# Designing an antibody against an archaeal oxidoreductase domain

At the very start of our target's chain sat a methionine, offering an antibody both a flexible hydrophobic side chain and backbone for hydrogen bonding. The target was a pyruvate/ketoisovalerate oxidoreductase catalytic domain-containing protein from unclassified Candidatus Bathyarchaeota.

Target sequence: MRLEVRIGGFGGQGVITMGHILGTAASLHLRLNAVMTESYGPEARGGACKTDIVVSDAAIDYPKTTRLDCLIAMNPDAYNSYIRDVREGGVVIFDSSLFEIEDKLSGIRYIGVEATKIAQGLGNPQVANVVMLGALSSAIGLFQMNALGSAVTERFPKTSVLNLKALKAGVEAAKRVKE

Starting antibody Fv: VH: QVQLVQSGAEVKKPGSSVKVSCKASGGTSNKYIISWVRQAPGQGLEWMGWILIVSGTTNYAQKFQGRVIITADESSNTAYMELNSLKSEDTAVYYCAKMASRLRSGDRQESTTALDIWGQGTMVTVSS VL: DIVLTQTPLSLPVSLGDQASISCRSSQSLLESYGATEFHWYLQKPGQSPKLLIYKVSNRASGVPDRFSGSGSGTDFTLKISRVEAEDLGVYFCSQSYLFLQTTFGAGTKLELK

The two are predicted to dock like this:
């Protein structure tokens, strides 16, 4: 199997950090083959930023993404820039507290999570990125909560209680949308 | 080519448990994802859950949550399925099956969650 | 959970006939889980199931080109252009999506008249 995940947003939204956490969860905690790549837009389109994570049970001979299984869109520009790279049957996870998607494509599943609102309710808007990773865990069964939880606590050891709460909140928020 | 070899048939009493093994051999990977699927006599296929052998990560079918325990031994490349509180309706053939790593589609290899290699099956009979 | 309904449950044929087996999902696979992880398996008498078609229309290795899969949304079809004796058995449709839940249809028995 092979999974392709892209996280897109602006610099400062924790896009690269999300990619590192997901890559660590896949490689260290799931013990799968994983490649994480990061990219800033070639023309610096308003500070656009993305990270790609490729995960496989086999050797990754082609580390570049081809068709995304999942796009995490932290802002409307990331959605608009990357939606055409999402495969038929793929999933889009977006922060529905920041924007809505009006022209949804058929054949793609959309999960709107109020990640910024949830993070504010936890007392720190900076954990919205971790809330979105929790939503990913609910959307893709391979990314189990315990693997993501281990990776996030390793990245943020001093704030692990808050980040684990954010991760759990994201899982629950995405479950309610799916139902 | 990888093969899945399962443990032998078992006869169990109601209320007991059974543990079936599935050894992956002949391949070069230790990162297999193994599903457990059962088939009652004369009936269809029923998915029970999957395990990633290398990490022990699992996902269970909702119907079996709380009754099934799927485990692995990475060193022997073996998955196990344990079903508890057995009833007569648990009489079935229990299969393990491997998720495909890659499959050909024309000249390209494609990723899928399809089950490409199946074990021979293990008959479990629950009778009083 | 997604329910897959196969029709017919029994399909009597003569060798050389065309055969068609339908599988309908209880929800659109494009809208709920995506359609790409929809598969067909063949279980011959006394054997384990074998992968026949994966991702709607892709033949597994060694599967003859007389087998074809098609469909989208809720409706999926397996066709056999000319049935041979080795094609007899039970056909199961299946969906699996992003490592979540996997489901199977009840099966269609392809058998001689």
């Amino acid at each position: 199997m092979r999974l392709e995940v892209r996280i897109g947003g602006f610099g400062g939204q924790g896009v690269i950090t999300m990619g590192h956490i997901l890559g660590t969860a896949a490689s260290l905690h799931l013990r799968l083959n994983a490649v994480m790549t990061e990219s800033y837009g070639p023309e610096a389109r308003g500070g656009a930023c993305k990270t790609d994570i490729v995960v496989s049970d086999a050797a990754i001979d082609y580390p570049k993404t081809t068709r995304l299984d999942c796009l995490i869109a932290m802002n409307p520009d990331a959605y608009n820039s990357y939606i055409r790279d999402v495969r038929e049957g793929g999933v889009v996870i977006f922060d529905s507290s920041l924007f809505e998607i009006e022209d949804k494509l058929s054949g793609i599943r959309y999960i709107g999570v109020e990640a910024t609102k949830i993070a504010q309710g936890l007392g720190n808007p900076q954990v919205a990125n971790v809330v979105m990773l929790g939503a990913l865990s609910s959307a893709i069964g391979l990314f189990q909560m315990n693997a993501l939880g281990s990776a996030v606590t390793e990245r943020f050891p001093k704030t692990s209680v808050l980040n684990l709460k954010a991760l759990k909140a994201g899982v629950e928020a995405a479950k309610r949308v799916k139902e | 080519q990888v093969q899945l070899v399962q443990s032998g048939a078992e006869v169990k009493k109601p209320g007991s448990s059974v543990k079936v093994s599935c050894k992956a051999s002949g391949g070069t990977s230790n990162k297999y994802i193994i599903s457990w699927v059962r088939q009652a006599p004369g009936q269809g296929l029923e998915w029970m859950g999957w395990i990633l052998i290398v990490s022990g990560t699992t996902n269970y079918a909702q119907k079996f949550q709380g009754r099934v325990i799927i485990t692995a031994d990475e060193s022997s490349n073996t998955a196990y399925m344990e079903l508890n509180s057995l009833k007569s309706e648990d009489t079935a053939v229990y299969y393990c099956a491997k998720m495909a790593s890659r499959l050909r589609s024309g000249d390209r290899q494609e990723s899928t969650t399809a089950l490409d290699i199946w074990g021979q099956g293990t008959m479990v009979t629950v009778s009083s | 959970d997604i329910v897959l309904t196969q029709t017919p449950l029994s399909l009597p044929v003569s060798l050389g006939d065309q055969a068609s087996i339908s599988c309908r999902s209880s929800q659109s696979l494009l809208e709920s889980y995506g359609a790409t992880e929809f598969h067909w398996y063949l279980q011959k008498p006394g054997q384990s199931p074998k992968l026949l078609i994966y991702k709607v229309s892709n033949r597994a290795s060694g599967v003859p080109d007389r087998f074809s899969g098609s469909g989208s949304g809720t409706d999926f079809t397996l066709k056999i252009s000319r049935v041979e004796a080795e094609d007899l058995g039970v056909y199961f449709c299946s969906q699996s999506y992003l490592f979540l839940q996997t489901t199977f249809g009840a099966g269609t028995k392809l058998e001689l008249k």

Every structure and binding outcome here was computed rather than measured. Antibody residues carry HC or LC, for heavy or light chain, and are numbered sequentially along each; unlabelled residues are the target's.

## HC Tyr32Leu + Arg102Pro + Glu110Gln + LC Gln101Arg

Were the starting antibody to take on these substitutions, the predicted result would be improved binding. Only HC position 102, in CDR-H3, touched the target: arginine had grazed Met1, and proline also brushed Asp57 and Ala58. Proline may have stiffened the loop, although no substitution was isolated. HC Ser105 gained hydrogen bonds to the Ala59 and Asp61 backbone, while HC Ser101 lost its bond to Met1. This candidate became the running best.

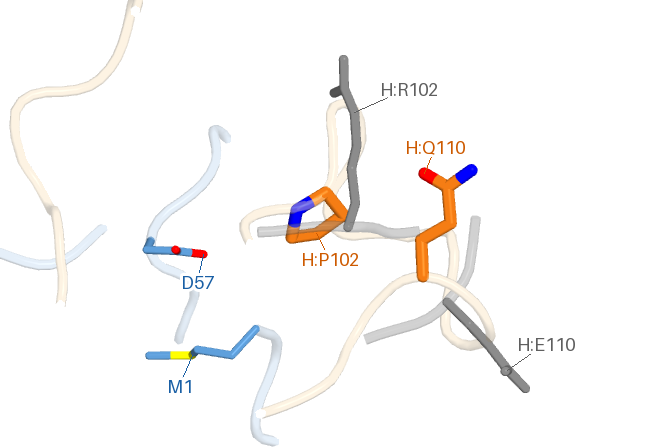
HC Arg102Pro + Glu110Gln near Met1 and Asp57, with old side chains gray, new ones orange and target residues blue. In every panel, a dashed line is a polar contact in that particular model; a bond that most other predictions lack is treated as absent in the text.

## HC Ser105Val + LC Thr36Gln + Leu100Arg

Our predicted verdict on this candidate was a severely impaired binder, with no reliable pose. Valine removed the HC Ser105 hydroxyl that had bonded to Ala59 and Asp61. LC Thr36 had bonded to Arg87 and Glu88, and LC Leu100Arg introduced charge beside hydrophobic Ile140. The blame could not be divided.

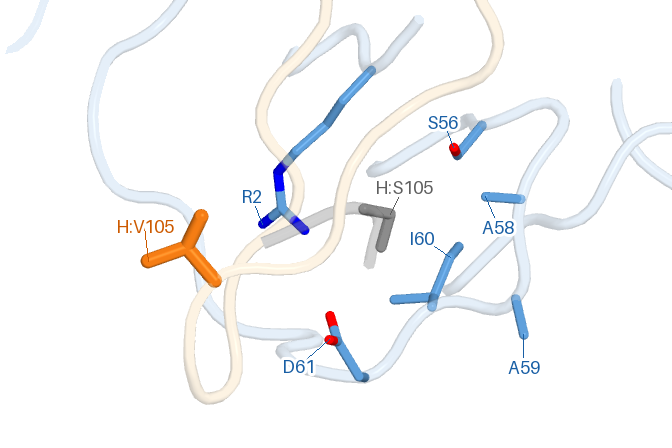
HC Ser105Val, laid onto the earlier pose, near Ala59 and Asp61.

## LC Glu31Gln + Tyr97Arg

This form was predicted to grip less tightly. LC Glu31 had merely grazed Gly107, but LC Tyr97, in CDR-L3, had hydrogen-bonded to the Gly89 backbone. Neither replacement kept steady contact, and LC Thr36 lost its bonds too. Extra positive charge near the target's Arg109 may have been unwelcome.

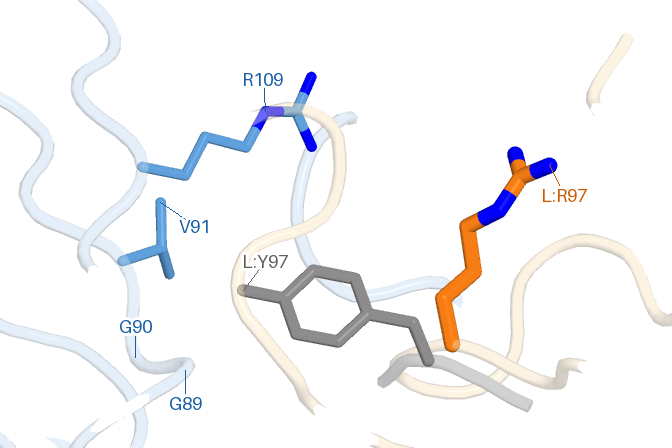
LC Tyr97Arg near Gly89 and Arg109.

## HC Lys31Ser + Val54Ile + Arg108Lys + LC Leu30Gln

With these substitutions, the expected result would be a large loss of binding; no credible complex emerged. HC Lys31 had bonded to the Arg31 backbone and lain against Leu32, Asn33 and Asp57, a reach serine lacks. HC Val54 had contacted Arg31, HC Arg108 had formed salt bridges with Glu4 and Asp69, and LC Leu30 had rested on Gly107. Any of these changes might have mattered.

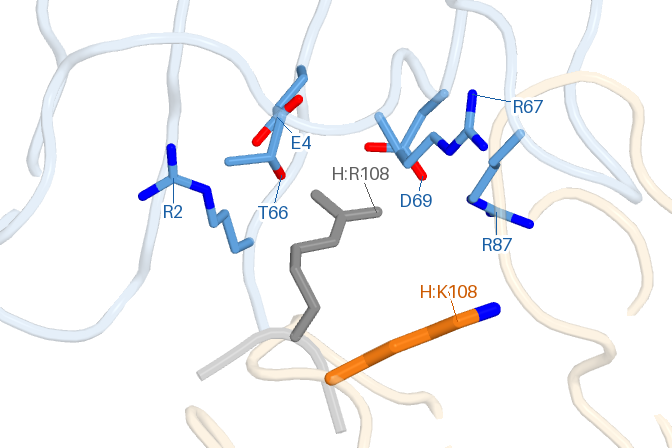
HC Arg108Lys, laid onto the earlier pose, near Glu4 and Asp69.

## HC Leu32Pro + Pro102Arg + LC Thr36Ala + Ala60Leu

The computed verdict was a much poorer binder, without a dependable pose. HC Leu32 and LC Ala60 had made no steady contact, though proline could have distorted CDR-H1. Restoring HC Arg102 plausibly loosened CDR-H3, and LC Ala36 lacked a hydroxyl for hydrogen bonding.

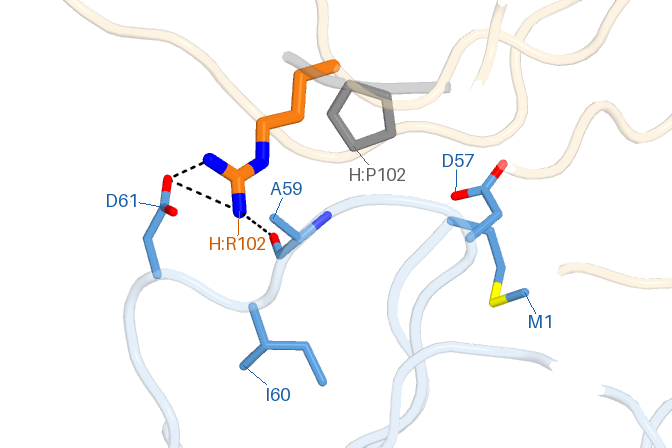
HC Pro102Arg near Met1 and Asp57.

## HC Thr58Tyr + LC Leu30Ile + Phe99Met

This candidate gripped about as tightly in the prediction, and the running best stayed. LC Met99 preserved phenylalanine's packing against Met1, Gly141 and Leu142 but lost Leu3, suggesting that another sizeable hydrophobic residue could serve. HC Tyr58 gave up a backbone bond to Gln144, and LC Ile30 met Glu88 instead of Gly107. New CDR-H3 contacts may have offset the losses.

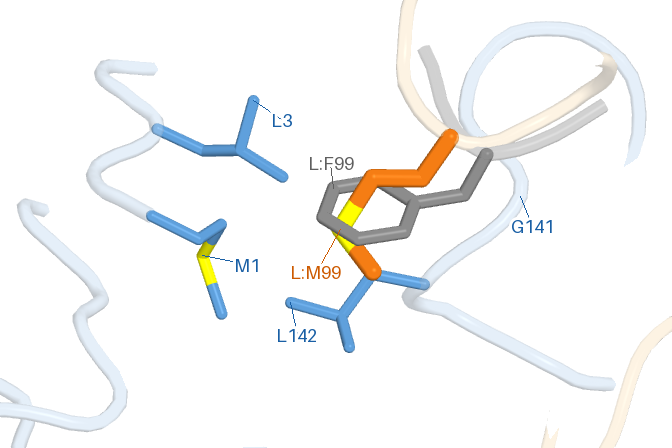
LC Phe99Met near Met1, Leu3, Gly141 and Leu142.

## HC Thr112Trp + LC Leu29Arg + Tyr97Ser

Were we to adopt these, predicted binding would fall sharply, leaving no trustworthy pose. HC Thr112 had just reached Met1, where tryptophan might have been too bulky. LC Leu29Arg put positive charge near Lys178, and LC Ser97 was probably too short to keep tyrosine's bond to Gly89.

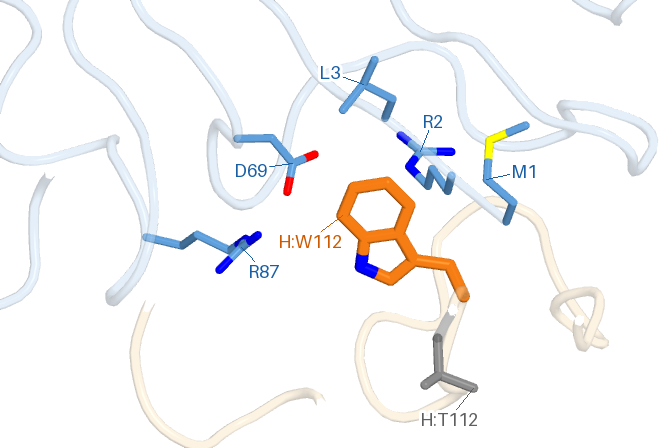
HC Thr112Trp near Met1 and Arg2.

## HC Arg104Lys + Ser111Gly + LC Thr36Gln

Here the modelled verdict was an improved binder, our new running best. HC Lys104 kept arginine's salt bridge with Asp61. HC Gly111 surrendered a hydrogen bond to the Arg2 backbone, and LC Gln36 traded threonine's bonds for packing against Glu88. HC Ser55 and Ser105 lost bonds too. Glycine may have let CDR-H3 resettle, since HC Pro102 now lay against Arg2 and Ala58, and HC Arg108 against Tyr62.

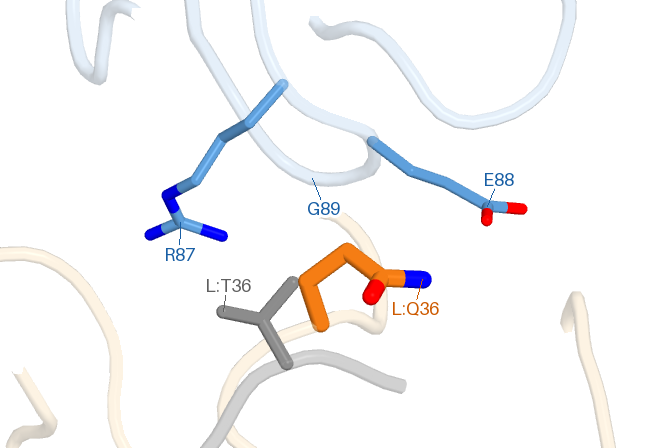
LC Thr36Gln near Arg87, Glu88 and Gly89.

## HC Gln109Tyr + LC Leu98Asn + Leu100Thr

This form was expected to grip far less tightly. HC Gln109 had hydrogen-bonded to Arg2 and the backbone of Ala59, Asp61 and Tyr62; tyrosine packed nearby but bonded only to Asp61. LC Asn98 kept its backbone bond to Gly141 and reached Ser138, yet lost leucine's packing on Ile140. LC Thr100 still touched Gly141. The HC Lys104 salt bridge also disappeared, so both chains probably contributed.

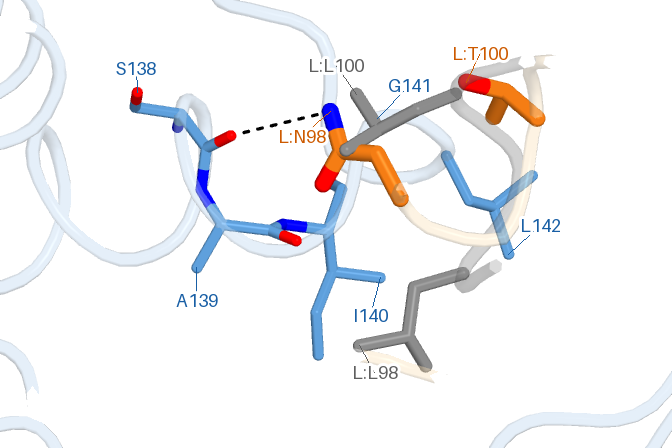
LC Leu98Asn + Leu100Thr near Ser138, Ile140 and Gly141, with the old binder laid onto the new pose.

## HC Ile33Thr + Ser55Arg + Arg108Ser + LC Gln36Arg

These substitutions would bring a steep predicted loss of binding, with no convincing complex. HC Ile33 had grazed Met1, and HC Arg108 had covered Tyr62 and Thr66; both became smaller. Meanwhile, arginines replaced HC Ser55 against Leu30 and LC Gln36 against Glu88, risking repulsion from neighbouring Arg31 and Arg87.

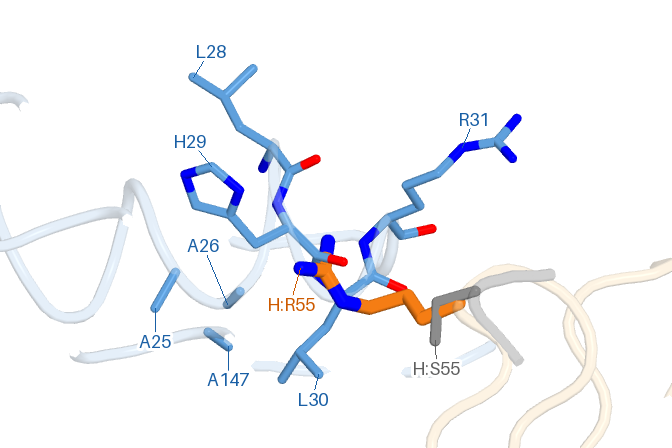
HC Ser55Arg, laid onto the earlier pose, near Leu30 and Arg31.

## HC Ser105Val + LC Gly34Pro

The predicted verdict was an improved binder, and we carried it forward. LC Pro34 packed against Arg109 where glycine had made no steady contact, perhaps also steadying CDR-L1. Nearby, LC Gln36 gained a bond to Asp69. HC Ser105 had already lost its contacts, which may explain why valine, also without steady contact, was tolerated now.

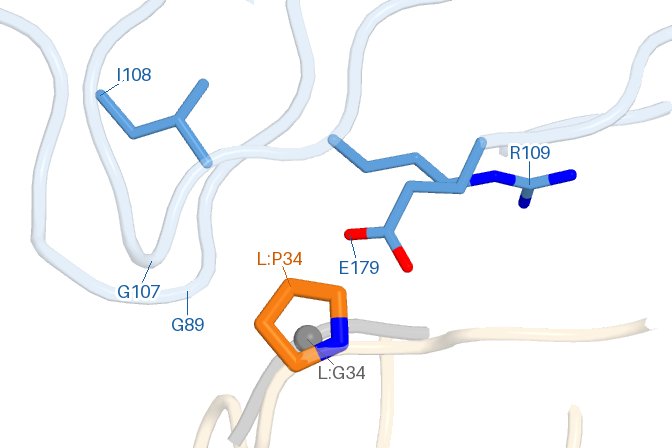
LC Gly34Pro near Gly107 and Arg109.

## HC Asp107Thr + LC Leu98Val

This candidate gripped much less tightly in the model, and its pose shifted. HC position 107 only brushed Tyr62, before and after. LC Leu98, however, had packed against Val91 and Ile140 and bonded backbone to backbone with Gly141. Valine lost all of that and met Arg109 instead, suggesting that hydrophobicity without leucine's reach was insufficient.

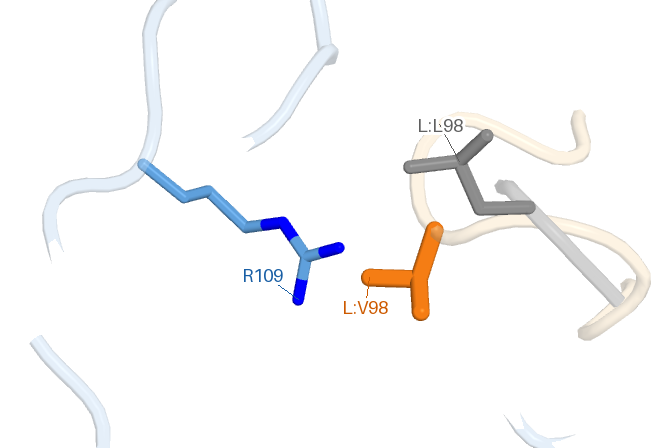
LC Leu98Val near Arg109, with the old binder laid onto the new pose.

## HC Gln109Tyr + LC Leu98Gly

Were the running best to take this pair, the computed result would be a major loss of binding. The pose moved, and HC Tyr109 only skimmed Arg2, abandoning glutamine's hydrogen bonds. LC Gly98 retained the Gly141 backbone bond but had no side chain for Val91 and Ile140.

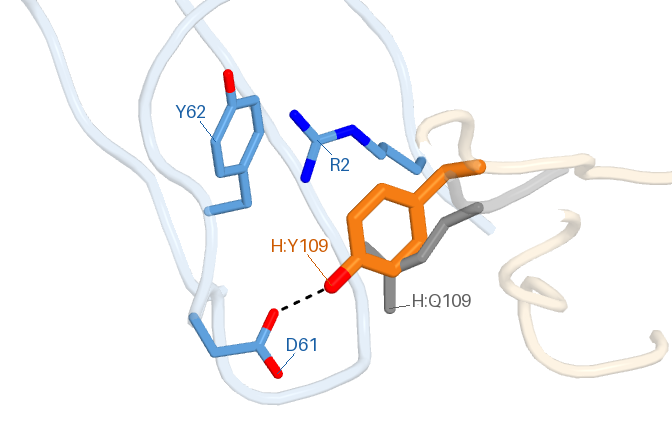
HC Gln109Tyr near Arg2, Asp61 and Tyr62, with the old binder laid onto the new pose.

## HC Pro102Glu + LC Leu98Gly

Our modelled verdict was a badly impaired binder. HC Glu102 formed a salt bridge with Arg2 but gave up proline's packing against Met1 and Ala58. In the shifted pose, LC Gly98 lost both leucine's packing and its backbone bond. An attractive charge pair apparently could not compensate.

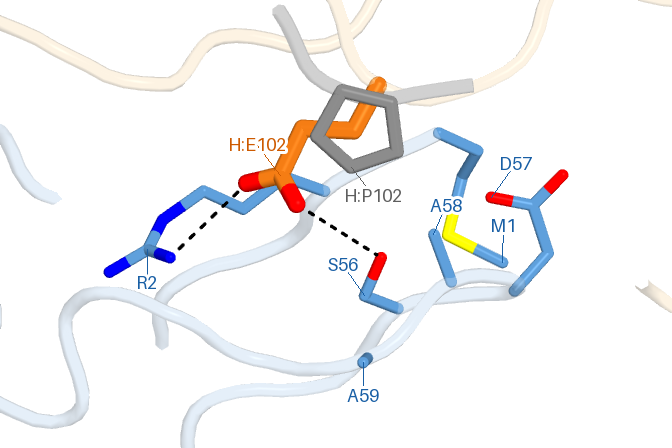
HC Pro102Glu near Met1, Arg2 and Ala58.

## HC Thr57Gln + Gln109Arg + LC Leu100Tyr

This form was predicted to grip far more weakly, and no reliable pose was found. HC Thr57 had rested on Leu30 and Gln144, and LC Leu100 on Gly141; larger replacements may have crowded them. HC Gln109Arg exchanged an amide that both donates and accepts hydrogen bonds for a positive donor beside Arg2.

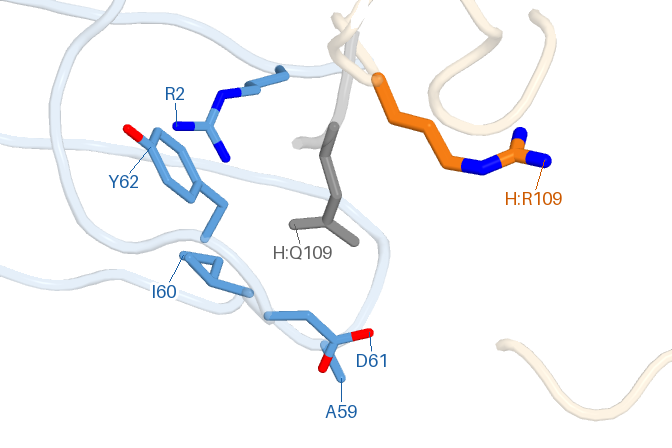
HC Gln109Arg, laid onto the earlier pose, near Arg2 and Asp61.

## The final design and the target's preferences

The best design combined HC Tyr32Leu + Arg102Pro + Arg104Lys + Ser105Val + Glu110Gln + Ser111Gly with LC Gly34Pro + Thr36Gln + Gln101Arg. It was predicted to bind far better than the start, through a confidently modelled interface.

Final Fv: VH: QVQLVQSGAEVKKPGSSVKVSCKASGGTSNKLIISWVRQAPGQGLEWMGWILIVSGTTNYAQKFQGRVIITADESSNTAYMELNSLKSEDTAVYYCAKMASPLKVGDRQQGTTALDIWGQGTMVTVSS VL: DIVLTQTPLSLPVSLGDQASISCRSSQSLLESYPAQEFHWYLQKPGQSPKLLIYKVSNRASGVPDRFSGSGSGTDFTLKISRVEAEDLGVYFCSQSYLFLRTTFGAGTKLELK

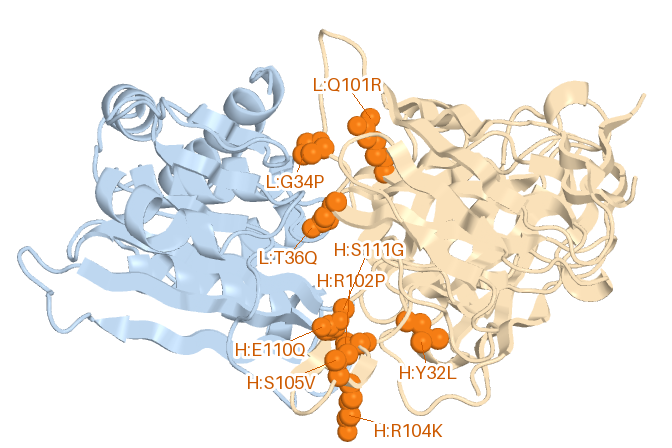
The final complex, with the target pale blue, the binder pale orange and side chains differing from the start as orange spheres.

So what did this target want? Because substitutions always came in groups, our answers are inferences. The predictions favored leucine at LC 98 against Val91 and Ile140, and glutamine at HC 109 bridging Arg2 and the backbone around Asp61. Every candidate replacing either fared far worse.

They also favored a sizeable hydrophobic residue at LC 99 against Met1 and Leu142, a positive charge at HC 104 for Asp61, and prolines at HC 102 and LC 34. HC Trp50 and Leu52 supplied further hydrophobic packing, while HC Lys31 and Glu74 held Arg31 through its backbone and its charge.

The predictions argued against shortening LC Leu98 or making it polar, against crowding Met1, and against new arginines beside the target's own Arg2, Arg31, Arg87 and Arg109.